# A minibinder against a DUF732 domain-containing protein

The surface that this binder covers has two main parts: a largely hydrophobic helix near the target's N terminus, and a stretch of later helices and a loop where nonpolar and charged side chains mix. The target is a DUF732 domain-containing protein from Pseudomonadota, and the 90-residue minibinder meets it mainly through helices 2 and 3. Every structure and binding outcome here is predicted, not measured.

Target sequence: MTFKRRVKEVMSKGLWMKRVPQRRVRASVLALAAALSLPLHAADMGDTDAQYAAVATLGESNGIALQCKYLDLVREMKQAVVAHAPKERSFGMAFDDATNRAFLAFAHENATCPTHATLAQQVGERIEGVARAFAAQ

Starting binder: DEFRREMKRALRKLRRRYERIARRRPRSRSQRRAYREMRSGINEYIDGANELVDEVKSVPPEEREEAIRLVMLLYHNLESMVDHFDHIMQ

Modelled complex:
Amino acid sequence: MTFKRRVKEVMSKGLWMKRVPQRRVRASVLALAAALSLPLHAADMGDTDAQYAAVATLGESNGIALQCKYLDLVREMKQAVVAHAPKERSFGMAFDDATNRAFLAFAHENATCPTHATLAQQVGERIEGVARAFAAQ
Amino acid sequence: DEFRREMKRALRKLRRRYERIARRRPRSRSQRRAYREMRSGINEYIDGANELVDEVKSVPPEEREEAIRLVMLLYHNLESMVDHFDHIMQ
Repeated sequence: MTFKRRVKEVMSKGLWMKRVPQRRVRASVLALAAALSLPLHAADMGDTDAQYAAVATLGESNGIALQCKYLDLVREMKQAVVAHAPKERSFGMAFDDATNRAFLAFAHENATCPTHATLAQQVGERIEGVARAFAAQ
Repeated sequence: DEFRREMKRALRKLRRRYERIARRRPRSRSQRRAYREMRSGINEYIDGANELVDEVKSVPPEEREEAIRLVMLLYHNLESMVDHFDHIMQ
């Protein structure tokens, strides 16, 4: 499909926003883990990982909302990311990546749109999850 | 048609918004880096989106609804990029 391929080419320009590497956090975690000898499992569950997971989970709902043309929910989710995430492009990129993946997966699976009320409830819960992830210390 | 006209208007408004933000001067090294990287990507994205809006009519009729949805995805991704650029540049 020529049109769909062209769309994917344009979308890849947005993906030029590279994910923020965890190297700064990883270097600090490695030094701490070596000093304490374990648990390395706890180091892998840092606040930053939870923040990216929450933003990506919200982005999945955004991909569905876009497919189903629930533009009010799309606006609400974008506002939530701006309101809670720090001024770093990595969180915007994580949200957009998850949105794109969910949008394309929804179409590929030929999924049925949830009702606006059903998706709105999920969106509300996931916005709360984003708020908690960035409020956690 | 109506979709094309509305989408072109939306893209023009979004470009004007982006240009207003782009006149702000980055103050930190990280802001300067983000400014350069995001500005280039946003400009190329706007150009590509405009071309694809014009091409929707050329898509076979049975695929046209999917093409419209894909263009809507492009617009909202672009709006998201501009929102994050605005956020970074504040």

Each mutant is made from, and compared with, the best design so far, called the incumbent. Substitutions are always in the binder.

## Helix 3 and the surface around target W16 and R89

We begin with E to V at position 37 and H to Y at position 87. By the model's reckoning, this mutant binds about as well as the incumbent. The valine still touches target W16 but gives up the salt bridge to R89, while the tyrosine trades packing on target V82 for a hydrogen bond to the K87 backbone. Loss and gain may cancel, or both may be minor. The starting design stays.

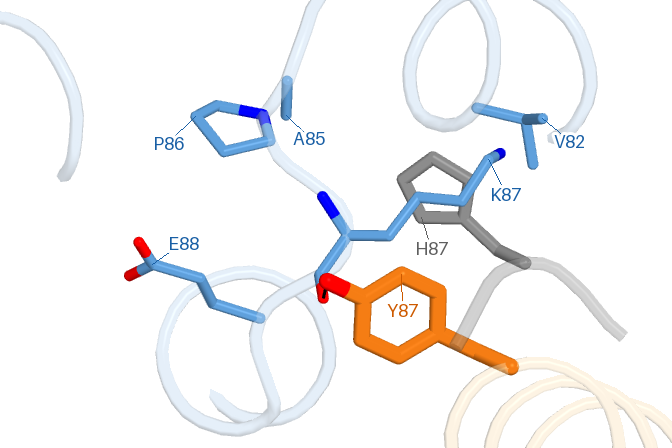
H to Y at binder position 87 beside target V82, K87 and E88, with the old side chain gray, the new one orange and target residues blue. The close-ups each come from a single predicted structure, whose polar contacts are dashed; the text follows the consensus of the predictions, so the two can differ.

M to G at position 81 leaves predicted affinity essentially as it is. The methionine lies against target G14 and W16, whereas glycine makes no lasting contact. That packing appears dispensable, though removing it earns no place in the incumbent.

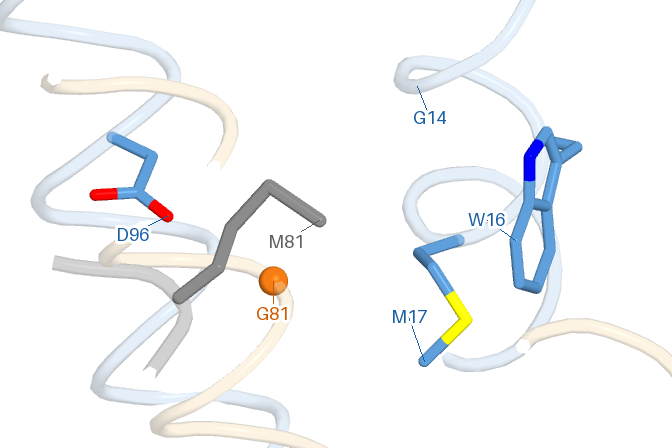
M to G at binder position 81, near target G14, W16 and D96.

Under H to L at position 76, modelled binding is far worse. The histidine rests on target L66, and with leucine the model cannot place the binder reliably. Leucine might seem a natural partner for L66, but the site may need histidine's flat shape or its ability to hydrogen bond.

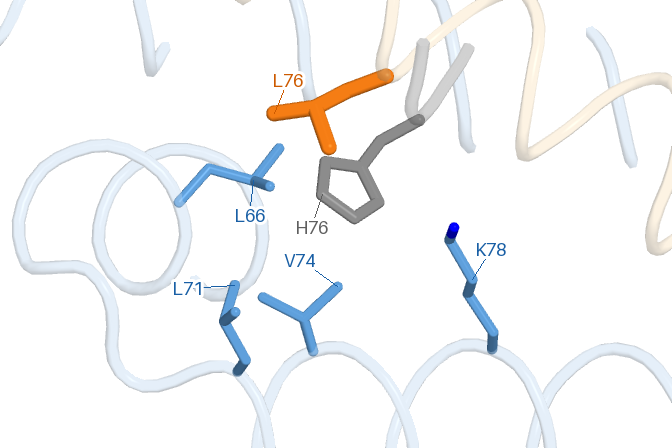
H to L at binder position 76, with target L66, L71, V74 and K78.

With M to F at position 72, the mutant is predicted to outperform the incumbent. Methionine only grazes target L71, and phenylalanine holds no consistent contact, so direct packing does not explain the gain. Elsewhere, binder S30 and H87 gain hydrogen bonds to the backbone of target K87 and V82 respectively, and binder I88 meets K87. The binder may be seated slightly differently. F72 is carried forward.

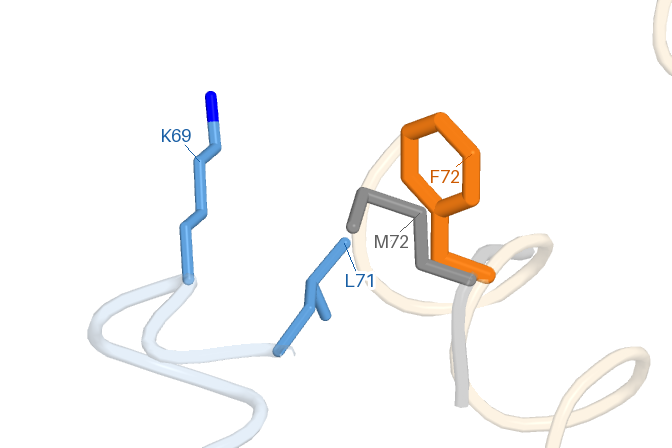
M to F at binder position 72, near target K69 and L71.

Together, H to Q at position 84 and I to E at position 88 are computed to be affinity-neutral. Position 84 moves from target G92 to W16 and R89. Position 88 stops packing on target K87 and E88 but forms a salt bridge with R89. The backbone hydrogen bonds from binder S30 and H87 disappear, perhaps offsetting the new charge pair. Neither substitution is kept.

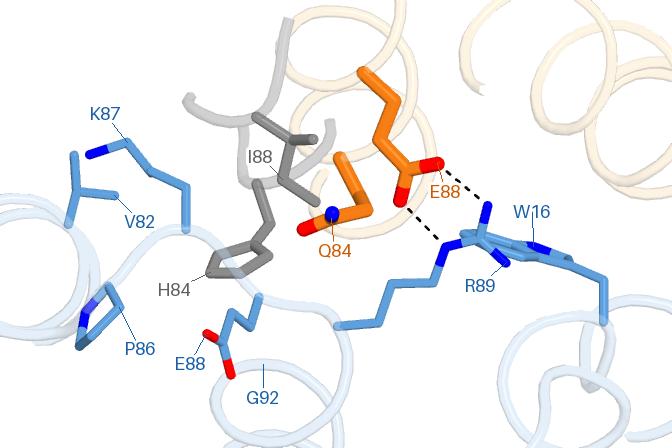
H to Q at binder position 84 and I to E at position 88, with target W16, K87, R89 and G92.

The model rates G to M at position 41 as level with the incumbent. Methionine packs on target W16, which glycine scarcely reaches, while binder S30 loses its hydrogen bond. Covering more of W16 seems to buy little, and glycine stays.

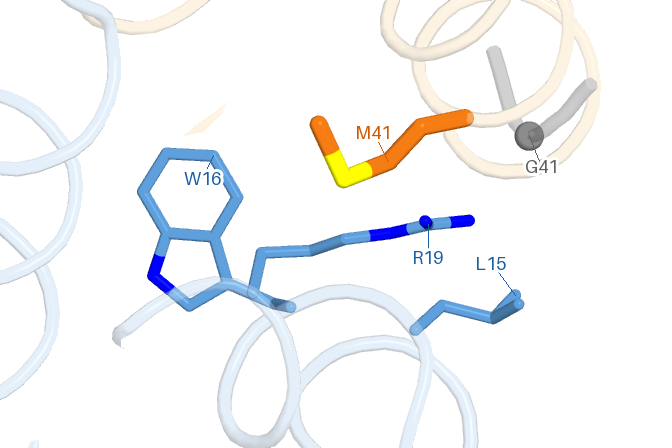
G to M at binder position 41, beside target L15, W16 and R19.

## The target's N-terminal helix and neighbouring sites

L to K at position 74 sharply weakens predicted affinity. Leucine sits against target V7 and V10, and the lysine mutant has no dependable bound structure. The likely cause is a charge forced into a nonpolar patch, where it loses water and finds no partner.

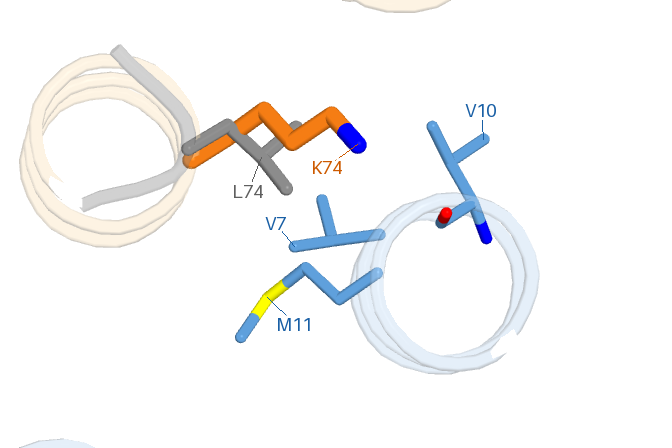
L to K at binder position 74, facing target V7, V10 and M11.

Under E to K at position 37, binding is expected to be much worse. Glutamate packs against target R89 and pairs with its charge, whereas lysine merely brushes W16. Binder S30, H84 and H87 also lose contacts. Since the earlier valine mutant tolerates losing this salt bridge, albeit with a second substitution, repulsion from R89 is the more plausible explanation.

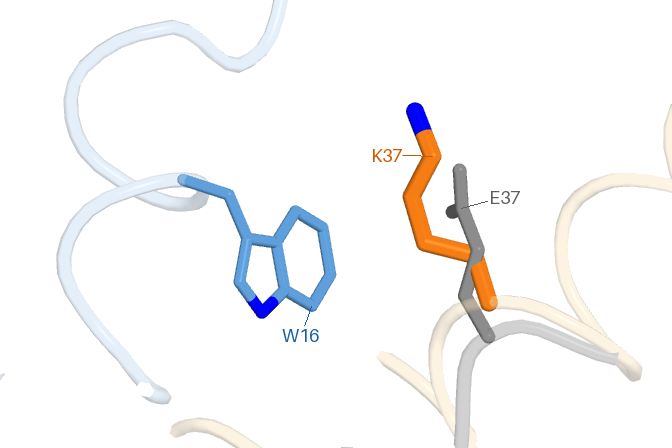
E to K at binder position 37 near target W16, with the old binder laid onto the new pose.

With M to N at position 81, the mutant performs worse than the incumbent in the model. Methionine's contact with target G14 gives way to packing and a hydrogen bond with W16. Glycine is tolerated here, so losing methionine is unlikely to be the problem. Partly burying a polar amide may cost more than the hydrogen bond repays.

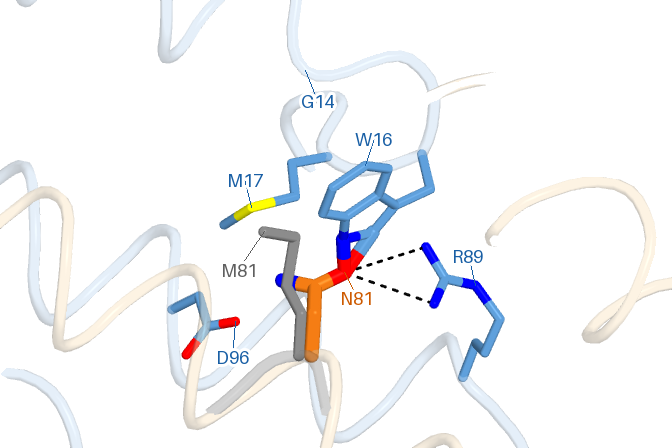
M to N at binder position 81, with target G14, W16, R89 and D96.

G to V at position 48 is predicted to be strongly affinity-reducing. Glycine only just reaches target V10, and with valine no convincing complex emerges. The helices probably pass too closely here to admit a branched side chain.

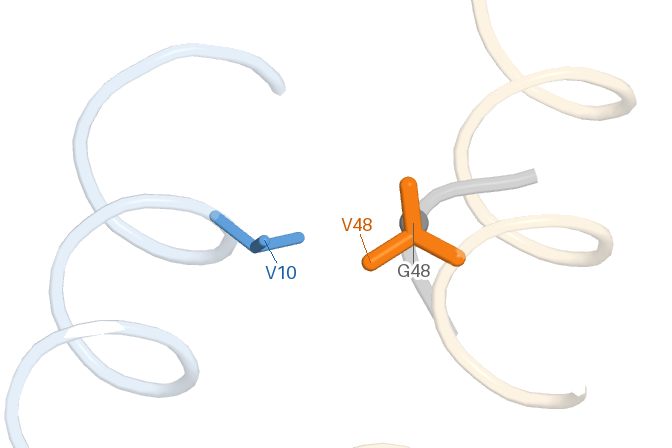
G to V at binder position 48, opposite target V10.

By the model's estimate, L to Y at position 73 makes a far weaker binder. Leucine nestles against target M11 and F103, while tyrosine leaves the binder's placement uncertain. A ring tipped with a hydroxyl may be too long or too polar for this space.

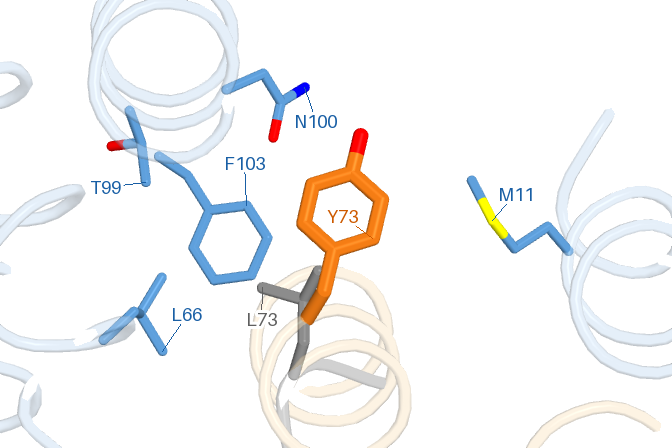
L to Y at binder position 73, among target M11, L66, N100 and F103.

S to K at position 80 greatly lowers computed affinity. Serine hydrogen bonds to target D96, and with lysine the model settles on no trustworthy arrangement. A nearby acid does not guarantee a salt bridge: lysine is probably too long for the site, and it also brings positive charge near target K78.

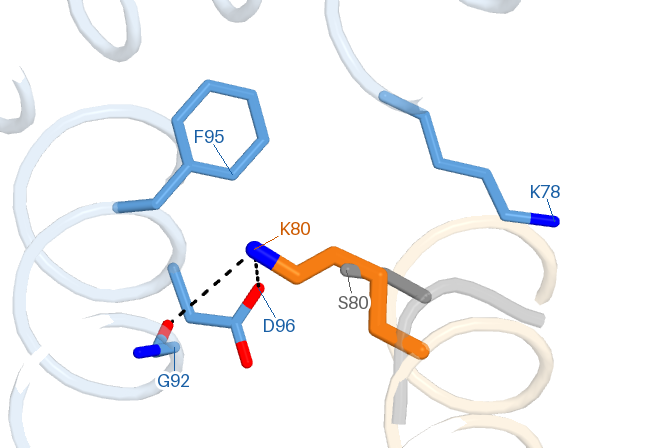
S to K at binder position 80, with target K78, G92, F95 and D96.

## Along helix 2

Under L to M at position 52, predicted binding is about the same. Leucine touches target F3, R6, V7 and V10, and methionine keeps all but V10. The site seems to accept another flexible hydrophobic residue of similar size. Leucine remains.

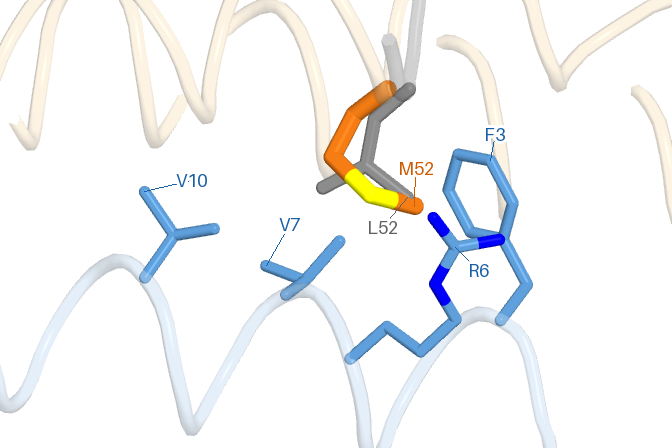
L to M at binder position 52, against target F3, R6, V7 and V10.

With G to A at position 48, the mutant is expected to fall behind the incumbent. Alanine packs on target V10 more fully than glycine does. However, binder L74 loses target V7, and binder E51 loses its salt bridge to target R6, although binder E66 gains one to target K4. Even a methyl group may nudge the helices apart, consistent with the larger penalty for valine.

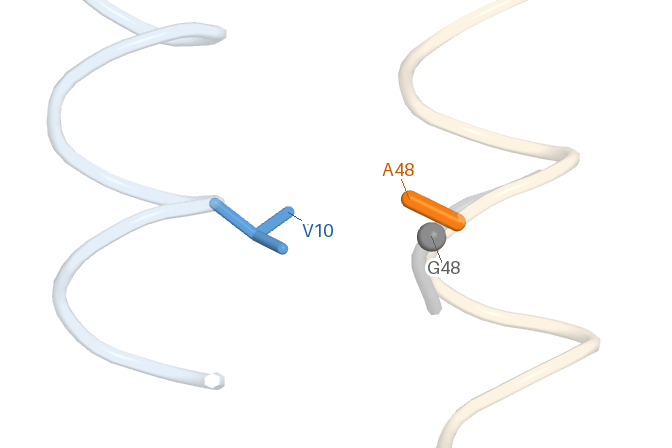
G to A at binder position 48, opposite target V10.

S to A at position 30 comes out as affinity-neutral in the prediction. Serine's hydrogen bond to the backbone of target K87 is replaced by a glancing contact. This peripheral bond appears to matter little, so it probably does not explain the earlier gain with F72. Serine stays.

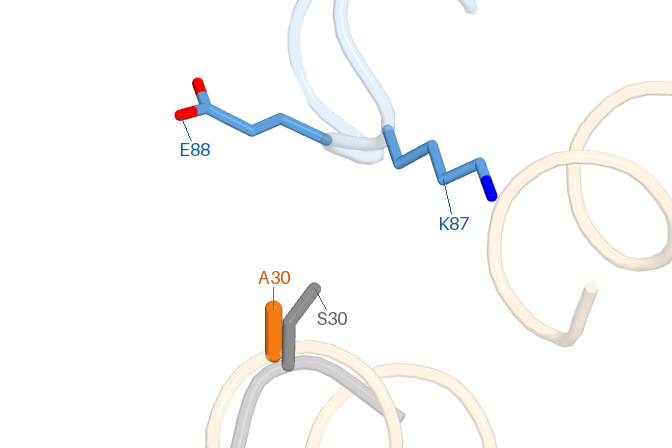
S to A at binder position 30, beside target K87 and E88.

## The target's later helices and the rim of the interface

E to R at position 6 with H to F at position 84 gives, by the model's reckoning, a stronger binder than the incumbent. Position 6, in helix 1, has no persistent target contact before or after. At position 84, histidine rests only on target G92, while phenylalanine reaches V81, A85, E88, R89, F91 and G92. The ring plausibly fills a largely nonpolar hollow, but neither substitution is tested alone, so the credit cannot be divided. Both are carried forward.

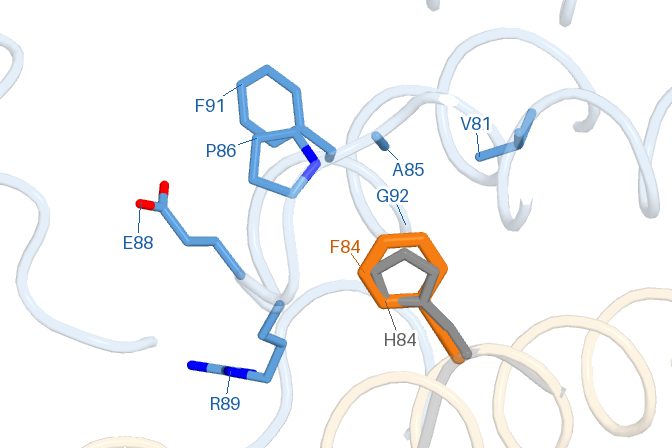
H to F at binder position 84, among target V81, A85, R89, F91 and G92.

E to R at position 44 makes no clear difference to modelled affinity. Glutamate hardly reaches target K13, and arginine finds no stable partner. Reversing a charge probably matters little when it is so loosely engaged. Glutamate is retained.

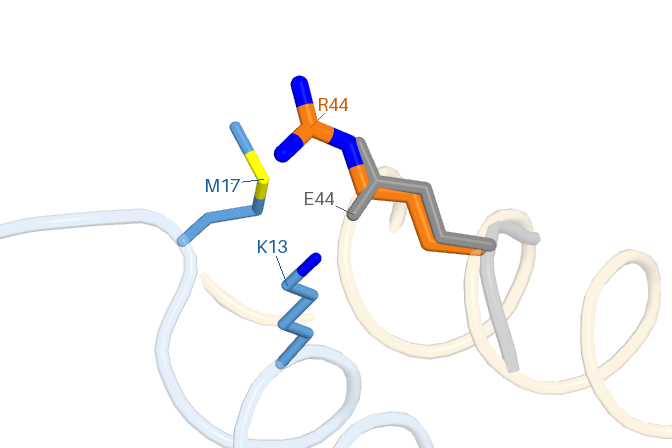
E to R at binder position 44, near target K13 and M17.

Under G to A at position 48 combined with L to F at position 73, predicted binding is worse. Alanine again presses on target V10, and binder L52 loses that contact. Phenylalanine keeps leucine's partners, target M11 and F103, and adds L66 and N100, while binder H76 loses a hydrogen bond to target K78. Alanine alone is unfavourable in an earlier incumbent, so the ring cannot be blamed outright. Unlike the tyrosine mutant, this one still yields a defined complex, which suggests that the hydroxyl is part of tyrosine's problem.

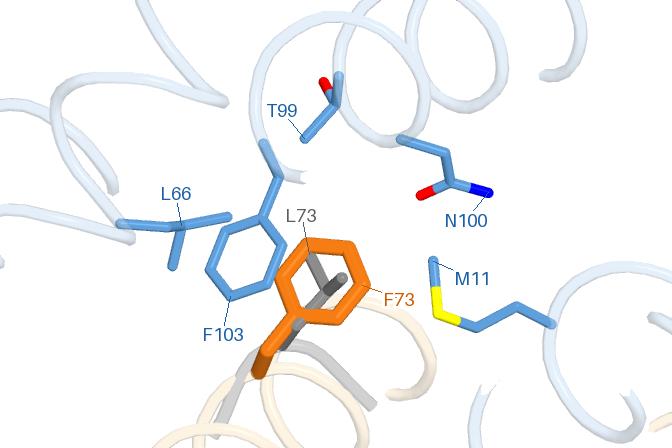
L to F at binder position 73, among target M11, L66, N100 and F103.

With A to S at position 34, the mutant is computed to perform better than the incumbent. Neither residue keeps contact with the target. Binder E37 gains packing on target R89 and binder E44 on target K13, while binder H87 loses its hydrogen bond to the target V82 backbone. These shifts do not clearly explain the improvement, which may be indirect. S34 is kept.

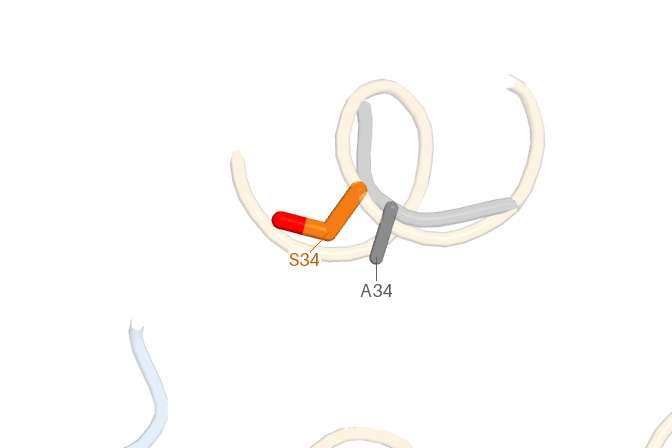
A to S at binder position 34, with no target residue close enough to be drawn.

## The whole interface

The best design overall carries R6, S34, F72 and F84. It is predicted to bind far better than the starting design, and its interface is modelled with confidence. In this structure, binder F72 does rest on target L71.

Final binder: DEFRRRMKRALRKLRRRYERIARRRPRSRSQRRSYREMRSGINEYIDGANELVDEVKSVPPEEREEAIRLVFLLYHNLESMVDFFDHIMQ

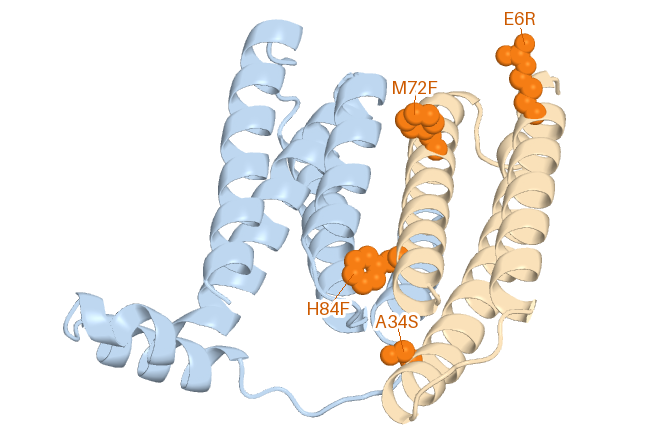
The final complex, with the target pale blue, the binder pale orange and the side chains that differ from the start shown as orange spheres.

Against target F3, V7, V10, M11 and F103, the predictions favor a hydrophobic face built around binder L52, L70, L73 and L74, with glycine at position 48 where the helices approach. Methionine also serves at position 52. Lysine at 74, tyrosine at 73, and alanine or valine at 48 are best avoided.

Further along helix 3, they favor keeping histidine at 76, beside target L66 and K78, and a small hydrogen-bonding serine at 80, opposite target D96. Position 81 can do without a side chain but disfavors asparagine. Near target R89, position 37 suits glutamate and should not be lysine.

Finally, the predictions favor phenylalanine at 72 and serine at 34, for reasons that remain unclear, and phenylalanine at 84, against target V81, A85 and F91, which is tested only together with arginine at binder position 6.